# A nanobody against damage-inducible protein CinA

Target, CinA from Alphaproteobacteria (possibly a single domain): MYPDDIMALATNVLKKARDGKHLIAVAESCTGGLVSGALTAIDGSSAVFDCGFTTYSYKAKSSLLGVPQGMLVEHGAVSEQVALLMAEGALSASNADIAVAITGIAGPGGGTDEKPVGLVCFAVARIGFKTKTKECLFENTGRDSIRMESVKQALSMLESSL

Starting nanobody: EVQLQASGGGLVQPGGSLRLSCAASGITRPLYGMSWYRQAPGKQREVVATITVTLRTEYQDSVEGRFTISRDMAKNTVYLQMNSLKPEDTAVYFCNAREIRPGELEYWGQGTQVTVSS

Predicted starting complex, target first:
Amino acid sequence: MYPDDIMALATNVLKKARDGKHLIAVAESCTGGLVSGALTAIDGSSAVFDCGFTTYSYKAKSSLLGVPQGMLVEHGAVSEQVALLMAEGALSASNADIAVAITGIAGPGGGTDEKPVGLVCFAVARIGFKTKTKECLFENTGRDSIRMESVKQALSMLESSL
Amino acid sequence: EVQLQASGGGLVQPGGSLRLSCAASGITRPLYGMSWYRQAPGKQREVVATITVTLRTEYQDSVEGRFTISRDMAKNTVYLQMNSLKPEDTAVYFCNAREIRPGELEYWGQGTQVTVSS
Repeated sequence: MYPDDIMALATNVLKKARDGKHLIAVAESCTGGLVSGALTAIDGSSAVFDCGFTTYSYKAKSSLLGVPQGMLVEHGAVSEQVALLMAEGALSASNADIAVAITGIAGPGGGTDEKPVGLVCFAVARIGFKTKTKECLFENTGRDSIRMESVKQALSMLESSL
Repeated sequence: EVQLQASGGGLVQPGGSLRLSCAASGITRPLYGMSWYRQAPGKQREVVATITVTLRTEYQDSVEGRFTISRDMAKNTVYLQMNSLKPEDTAVYFCNAREIRPGELEYWGQGTQVTVSS
């Protein structure tokens, strides 16, 4: 189902979360649940995976994760600012103590000169630590490729924060 | 149940410093945003500083640059370092904890008096 490198990352994330007794939440947009899917594909994930939010619309980001409408209007949904708020919102809306958020433009449509296809923003929020954000511009080799690179990056950020 | 114990108030000269502490007990996980409020005689209680579970801070304009909020997650304690104190900072200071999950509960500590007089 997933490439071997993604499965290895997901395995490492779950191991580190188990060792540290952490619960993980995921807030996804362009990845559509693929990060949650990678984590839950590993046996024993129920011990460390709390929940996933797939908040595709502006309204869902606002109503489910508490992202202020003004921030969505000002920065756009694909921004480090909104990714940060999605991750922190996932902490508030779940039992997790660490959350990763992914929002981006997987294409083939939806890009602009300022925010091209392949632009994906990430955040990892952890209770007791400052939220870290990252912006990536992935090569536009297709929607599936951009989504899978986003899964790999999100898992890498989780691994580094655990 | 969650209880907040504030301390560190006192009388200080203008330009002086004080450090307020607020220890929270009855917490099993640090799932609370913490704030300091103040209330001067005849005035409404107002937020002075807030710190989130991810250590983001916000300050009232009048104290920014002079006051620093911080927290020790292991001790469930929030601090307010108050530097360059002015007579207008004279107030009763209250700590506040607010749960971040749905059904949000809010807790208040007893106030501690801060007096800045020349």

The site spanned the target helix bearing Glu88 and Ser92 and the neighboring loops. The binder's CDR2 met target Glu88 and the Ile127–Phe129 loop, while CDR3 lay near target Ser92. Both chains are numbered sequentially, without an antibody scheme.

All structures and binding changes here were predicted by computation, not observed. Each variant changed binder residues in the best design so far, called the reference.

## CDR2 and CDR3 along the Glu88 helix

The first variant was Thr54Arg+Leu55Val+Arg56Tyr+Arg101Tyr. Thr54 had hydrogen-bonded to target Glu88, Arg56 had formed a salt bridge with it, Leu55 had rested on target Gly128 and Phe129, and Arg101 had grazed Ser92, Ser94 and Asn95. The predicted effect on affinity was strongly detrimental. No reliable pose emerged, perhaps because both partners of Glu88 were replaced at once.

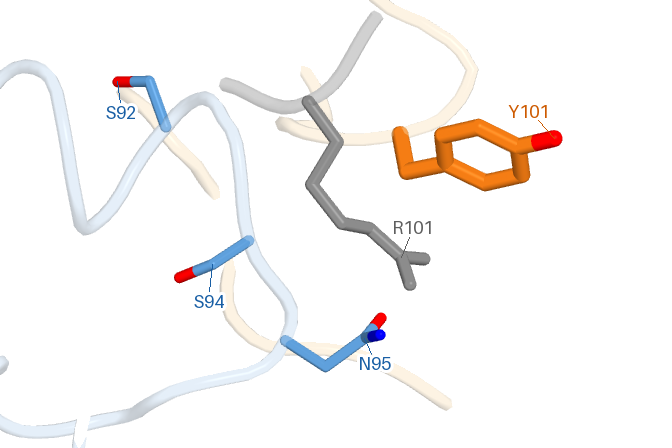
Arg101Tyr laid onto the earlier pose near target Ser92, Ser94 and Asn95, with the old side chain gray, the new one orange and target residues blue. Here and below, any dashes link polar atoms that lie close in one sampled model; the text counts only contacts that most of the models share.

Arg101Asn altered only that lightly touching arginine. What it produced in the model was much weaker binding. Asparagine still brushed target Ser92 and Ser94 but not Asn95. Arginine's reach or charge may have mattered more than its faint contacts suggested.

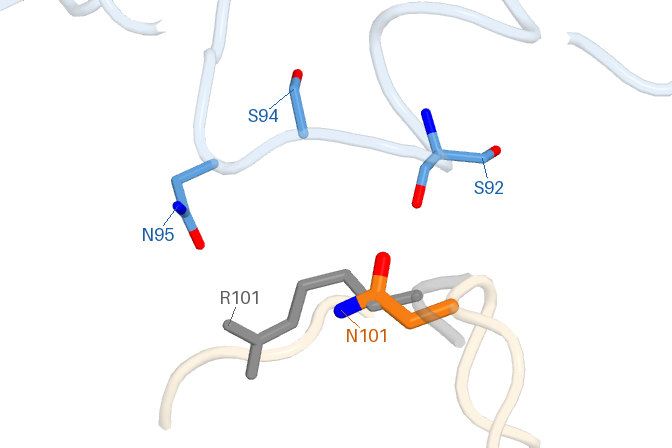
Arg101Asn near target Ser92, Ser94 and Asn95.

## CDR1 and the loops beside it

In Tyr32Phe+Gly33Glu+Thr52Phe+Pro102Leu, only Pro102 had touched the target, lightly, at Ser92. Predicted binding surpassed that of the reference, and all four changes were carried forward. Phe32 packed on target Glu88, Leu91 and Ser92, and binder Arg29 gained hydrogen bonds to the Ser94 and Ala96 backbone, although contacts with Phe129 and from binder Met73 lapsed. A ring without a hydroxyl may have settled more easily on the helix, but no change was isolated.

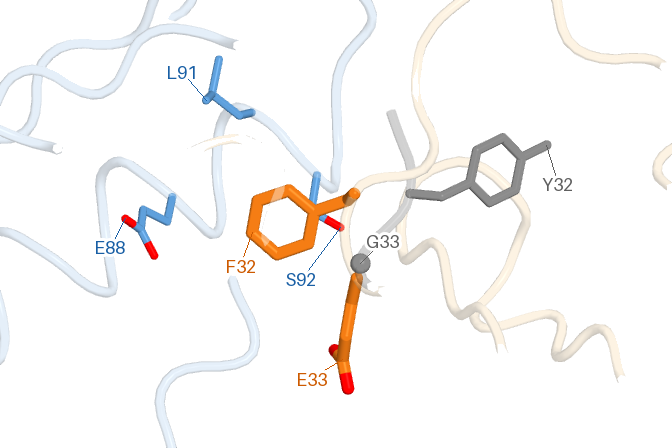
Tyr32Phe and Gly33Glu with target Glu88, Leu91 and Ser92, the old binder laid onto the new pose.

Thr54His+Arg101Ile replaced the threonine bonded to target Glu88 and an arginine that now lay on Ala93, bonded backbone to backbone with Ser92. The expected effect on affinity was severely detrimental. The model found no dependable pose; histidine may have crowded Glu88, though losing Arg101 could have sufficed.

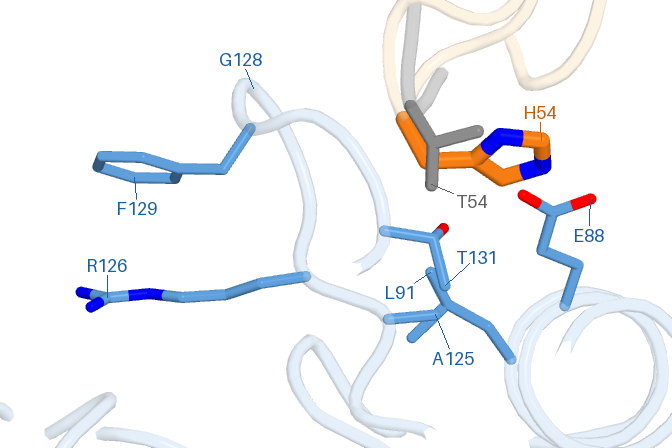
Thr54His among target Glu88, Leu91, Arg126 and Gly128.

Phe32Ile+Leu55Lys exchanged the ring on the target helix and the leucine on target Gly128. The pair produced far weaker modelled binding. Ile32 kept only Ser92, Lys55 hardly met Gly128, and binder Ile100 lost its hold on Ser92 and Ala93. Reduced nonpolar packing was a plausible cause.

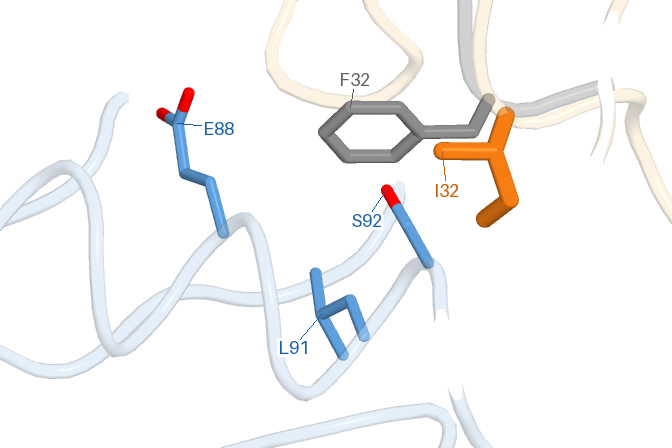
Phe32Ile against target Glu88, Leu91 and Ser92.

## The flank of CDR3

Leu105Arg changed a residue with no lasting target contact. Its predicted binding trailed that of the reference. Arg105 made no contact either, but binder Arg101 gained backbone partners at target Leu91, Ser94 and Ala96 while Arg29 lost Ser94 and Asn95. The cost seemed indirect, perhaps through the shape of CDR3.

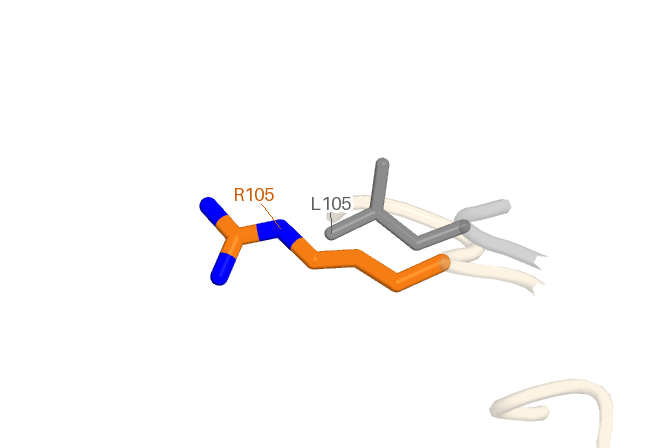
Leu105Arg, the old binder laid onto the new pose, with no target residue near enough to draw.

In Glu99Gln+Leu102Phe, the glutamate had skimmed target Ser92 and the leucine had held nothing steadily. Essentially no effect on affinity was expected, and the reference stayed. Gln99 bonded to the Ser92 backbone and binder Arg101 to Asn95, but Arg29 lost Ser94 and Phe32 lost Leu91. Gains and losses apparently cancelled.

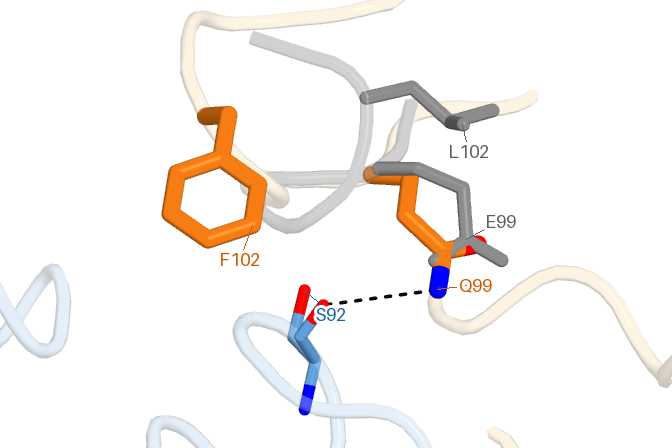
Glu99Gln and Leu102Phe, with target Ser92.

## Around target Glu88 and Ser92

Thr54Pro+Arg101Lys removed the hydroxyl bonded to target Glu88 and shortened the residue at Ser92 and Ala93. The computed result was much weaker binding. No trustworthy pose remained. Proline cannot donate a hydrogen bond, and lysine lacks arginine's broad bonding group; either could have been responsible.

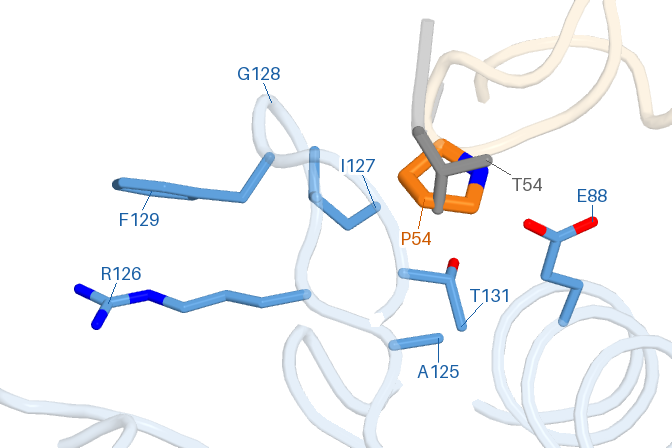
Thr54Pro beside target Glu88 and the Ala125–Phe129 stretch.

Phe32Tyr+Phe52Thr+Thr54Ser+Glu99Leu reversed two earlier changes and altered two more residues. Phe32 and Thr54 had both met target Glu88, Glu99 had grazed Ser92, and Phe52 had no steady partner. Predicted binding fell far behind the reference. Tyr32 retained only Ser92, Ser54 bonded to target Thr131 instead of Glu88, and binder Ile100 let go, suggesting a loosened grip on the helix.

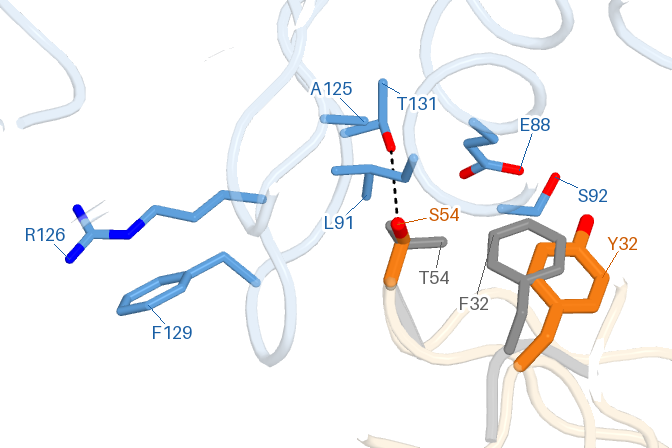
Thr54Ser and Phe32Tyr with target Glu88, Leu91, Ser92 and Thr131.

In Arg98Lys+Ile100Arg, Arg98 had made no steady contact, while Ile100 had packed on target Ser92 and Ala93, with a backbone hydrogen bond to Ser92. The predicted effect on affinity was beneficial, and this became the reference. Arg100 stayed on Ser92 and reached the backbone of target Ser63; Lys98 remained unengaged. That longer polar reach may have outweighed contacts lost at Leu91, Ala93 and Ser94, though neither change was tried alone.

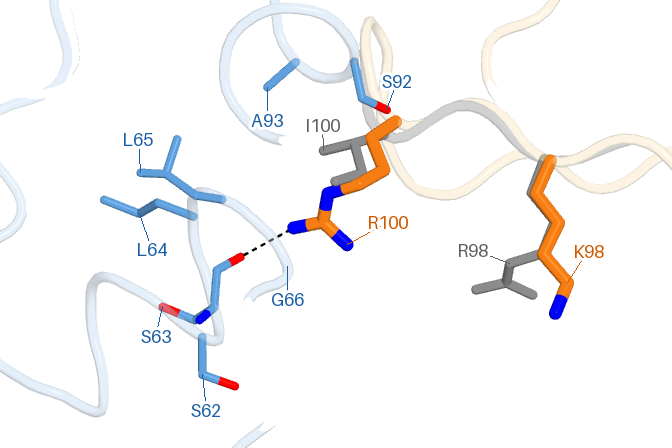
Ile100Arg and Arg98Lys, with target Ser63, Leu65, Ser92 and Ala93.

Pro30Leu+Phe32Leu+Arg56Asn+Arg101Tyr touched all three loops. Pro30 had grazed target Ile127, Phe32 had lain on Glu88 and Ser92, Arg56 had paired with Glu88, and Arg101 had lined Ser92, Ser94 and Asn95. Together the changes produced far weaker predicted binding. The pose became uncertain, plausibly because a ring and two positive charges left the area around the acidic Glu88.

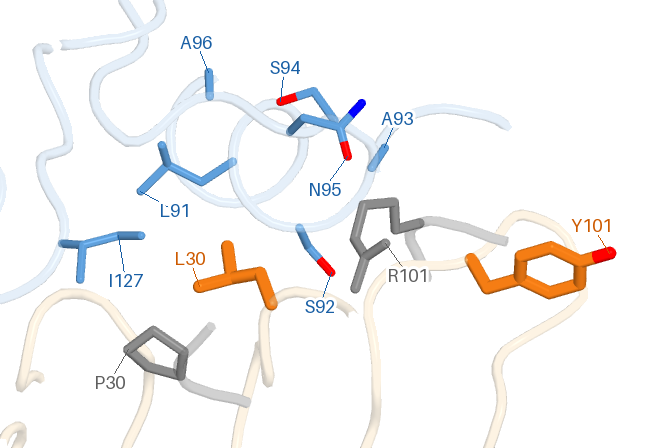
Arg101Tyr and Pro30Leu laid onto the earlier pose near target Ser92, Asn95 and Ile127.

## CDR1 and CDR2 between the helix and Gly128

In Val53Ile+Leu55Met, the valine had packed on target Ile127 and paired backbones with Gly128, where the leucine also rested. Modelled binding fell short of the reference. Ile53 preserved valine's contacts, but Met55 scarcely reached Gly128, and binder Arg29 lost Asn95 and Ala96 as Arg100 moved into that area. The longer side chains may have shifted the fit.

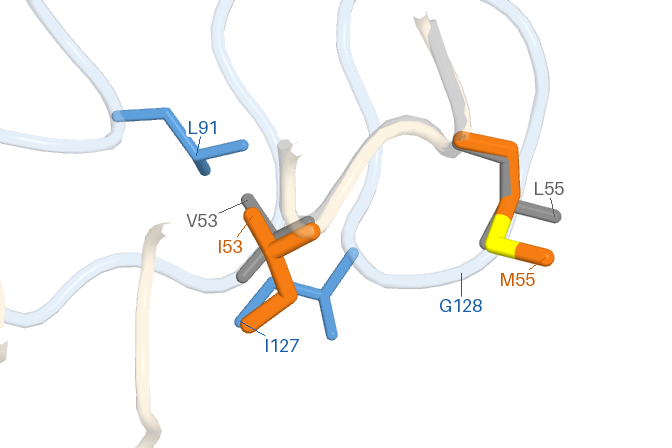
Val53Ile and Leu55Met with target Leu91, Ile127 and Gly128.

Phe32Tyr+Glu99Gln altered the ring on target Glu88 and Ser92 and the glutamate skimming Ser92. The expected effect on affinity was detrimental. Tyr32 kept the same partners and Gln99 had none, so contacts explained little. Gln99 had been tolerated in an earlier pair, which tentatively implicated the added hydroxyl.

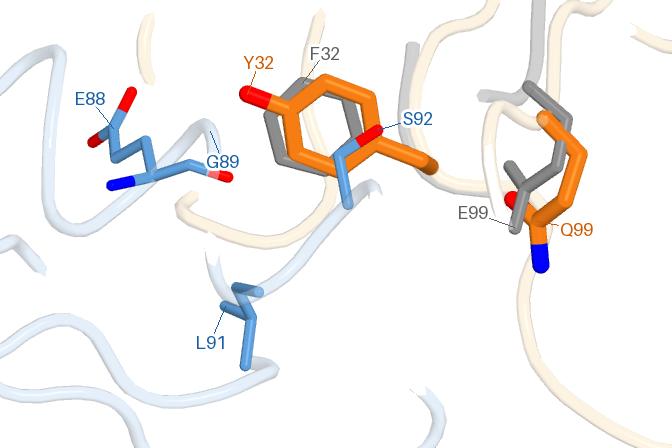
Phe32Tyr and Glu99Gln, with target Glu88, Gly89, Leu91 and Ser92.

Arg29Ala+Val53Ser trimmed the arginine bonded to the target's Asn95 and Ala96 backbone and the valine on Ile127. This produced weaker computed binding. Ala29 reached nothing, whereas Ser53 kept valine's contacts; binder Phe32 left Glu88, and Arg100 traded Ser63 for Leu91 and Ser94. Losing Arg29's bonds was a likely contributor.

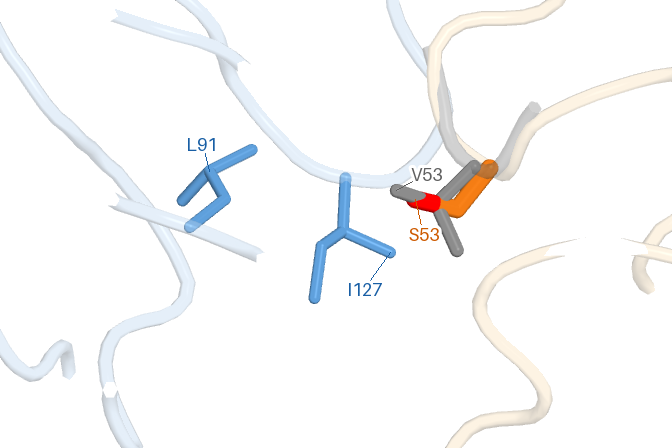
Val53Ser beside target Leu91 and Ile127.

## CDR3 and the partners of Glu88

In Leu31Asn+Phe52Thr+Arg100Leu+Glu104Pro, only Arg100 had held the target, at Ser63 and Ser92. Predicted binding lagged far behind the reference. Leu100 merely brushed Ser92, the other new residues stayed unengaged, and binder Arg29 lost Asn95 and Ala96. Leucine cannot replace arginine's side-chain hydrogen bonds, but the remaining changes could also have disturbed the loops.

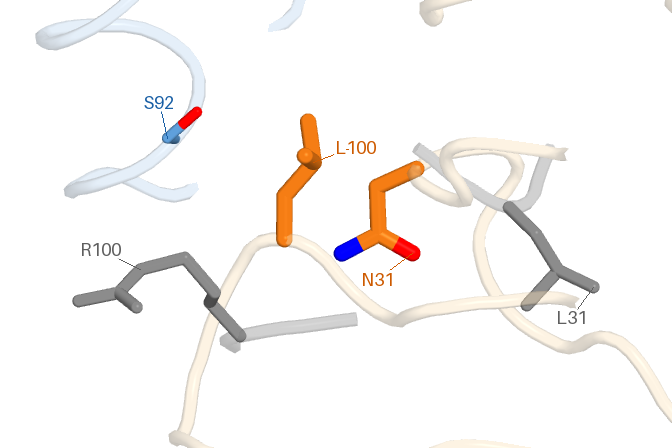
Arg100Leu and Leu31Asn with target Ser92, the old binder laid onto the new pose.

Thr54Ser took just a methyl group from the residue bonded to and packed on target Glu88. The predicted effect on affinity was unfavorable. Serine kept both interactions, so the methyl probably filled space or held the hydroxyl in position.

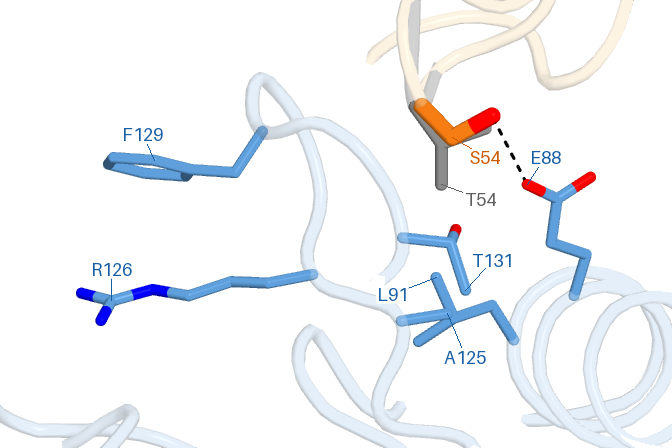
Thr54Ser among target Glu88, Leu91, Phe129 and Thr131.

Glu104Pro, now alone, replaced a residue without steady target contact. It produced tighter modelled binding and became the reference. Pro104 did not engage the target, but binder Arg101 now formed a salt bridge with Glu88 and bonded to the Leu65 and Leu85 backbone, while Arg100 released Ser63. Proline's rigidity, or the removal of a negative charge, may have redirected CDR3, a benefit the earlier four-change variant had not shown.

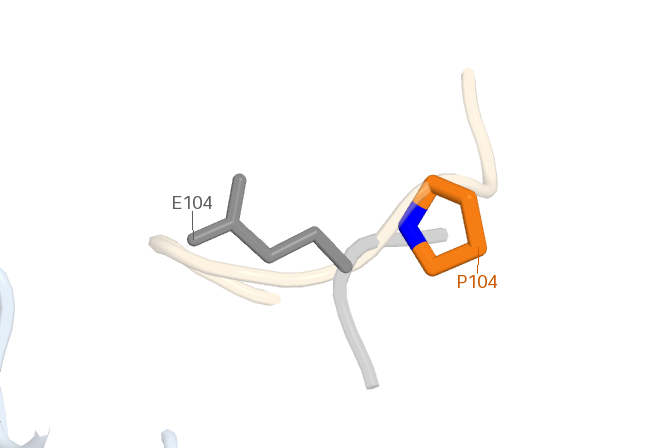
Glu104Pro, with no target residue near enough to draw.

In Arg100His+Arg101Pro, Arg100 had only grazed target Ser92 and Ala93, whereas Arg101 had held Leu65, Gly66, Leu85, Glu88 and Ser92. Predicted binding trailed the reference by a wide margin. His100 bonded to the Ser92 backbone, but Pro101 merely rested on Ser92, and binder Leu102 lost Leu65. The missing arginine network was the likeliest cause.

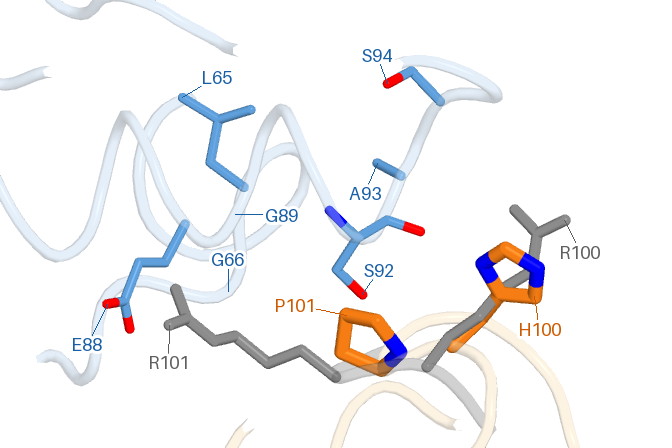
Arg101Pro and Arg100His with target Leu65, Gly66, Glu88 and Ser92.

## The assembled interface

The best design carried Tyr32Phe+Gly33Glu+Thr52Phe+Arg98Lys+Ile100Arg+Pro102Leu+Glu104Pro. It had a confidently modelled interface and was predicted to bind far better than the starting nanobody.

Final sequence: EVQLQASGGGLVQPGGSLRLSCAASGITRPLFEMSWYRQAPGKQREVVATIFVTLRTEYQDSVEGRFTISRDMAKNTVYLQMNSLKPEDTAVYFCNAKERRLGPLEYWGQGTQVTVSS

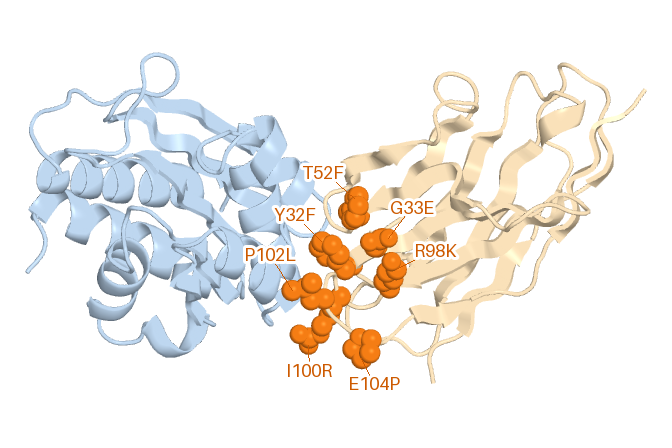
The final complex, with the target pale blue, the binder pale orange and side chains that differ from the start as orange spheres.

The predictions favored surrounding target Glu88 with binder Thr54 as a hydrogen-bond donor, Arg56 and Arg101 as salt-bridge partners, and Phe32 as a flat nonpolar cover extending to Ser92. Exposed target backbone suited long polar side chains: Arg29 at Leu91, Asn95 and Ala96, and Arg101 at Leu65 and Leu85. At the edges, aliphatic residues were favored, with Val53 and Leu55 on target Ile127 and Gly128, and Leu102 on Leu64 through Gly66. Proline at binder position 104 helped without touching the target.

The predictions argued against replacing Arg101 or Thr54, even with serine at 54, and against arginine at 105. Variants that replaced Phe32, Arg29, Val53, Leu55, Arg56 or Arg100 also fared worse, though always alongside other changes.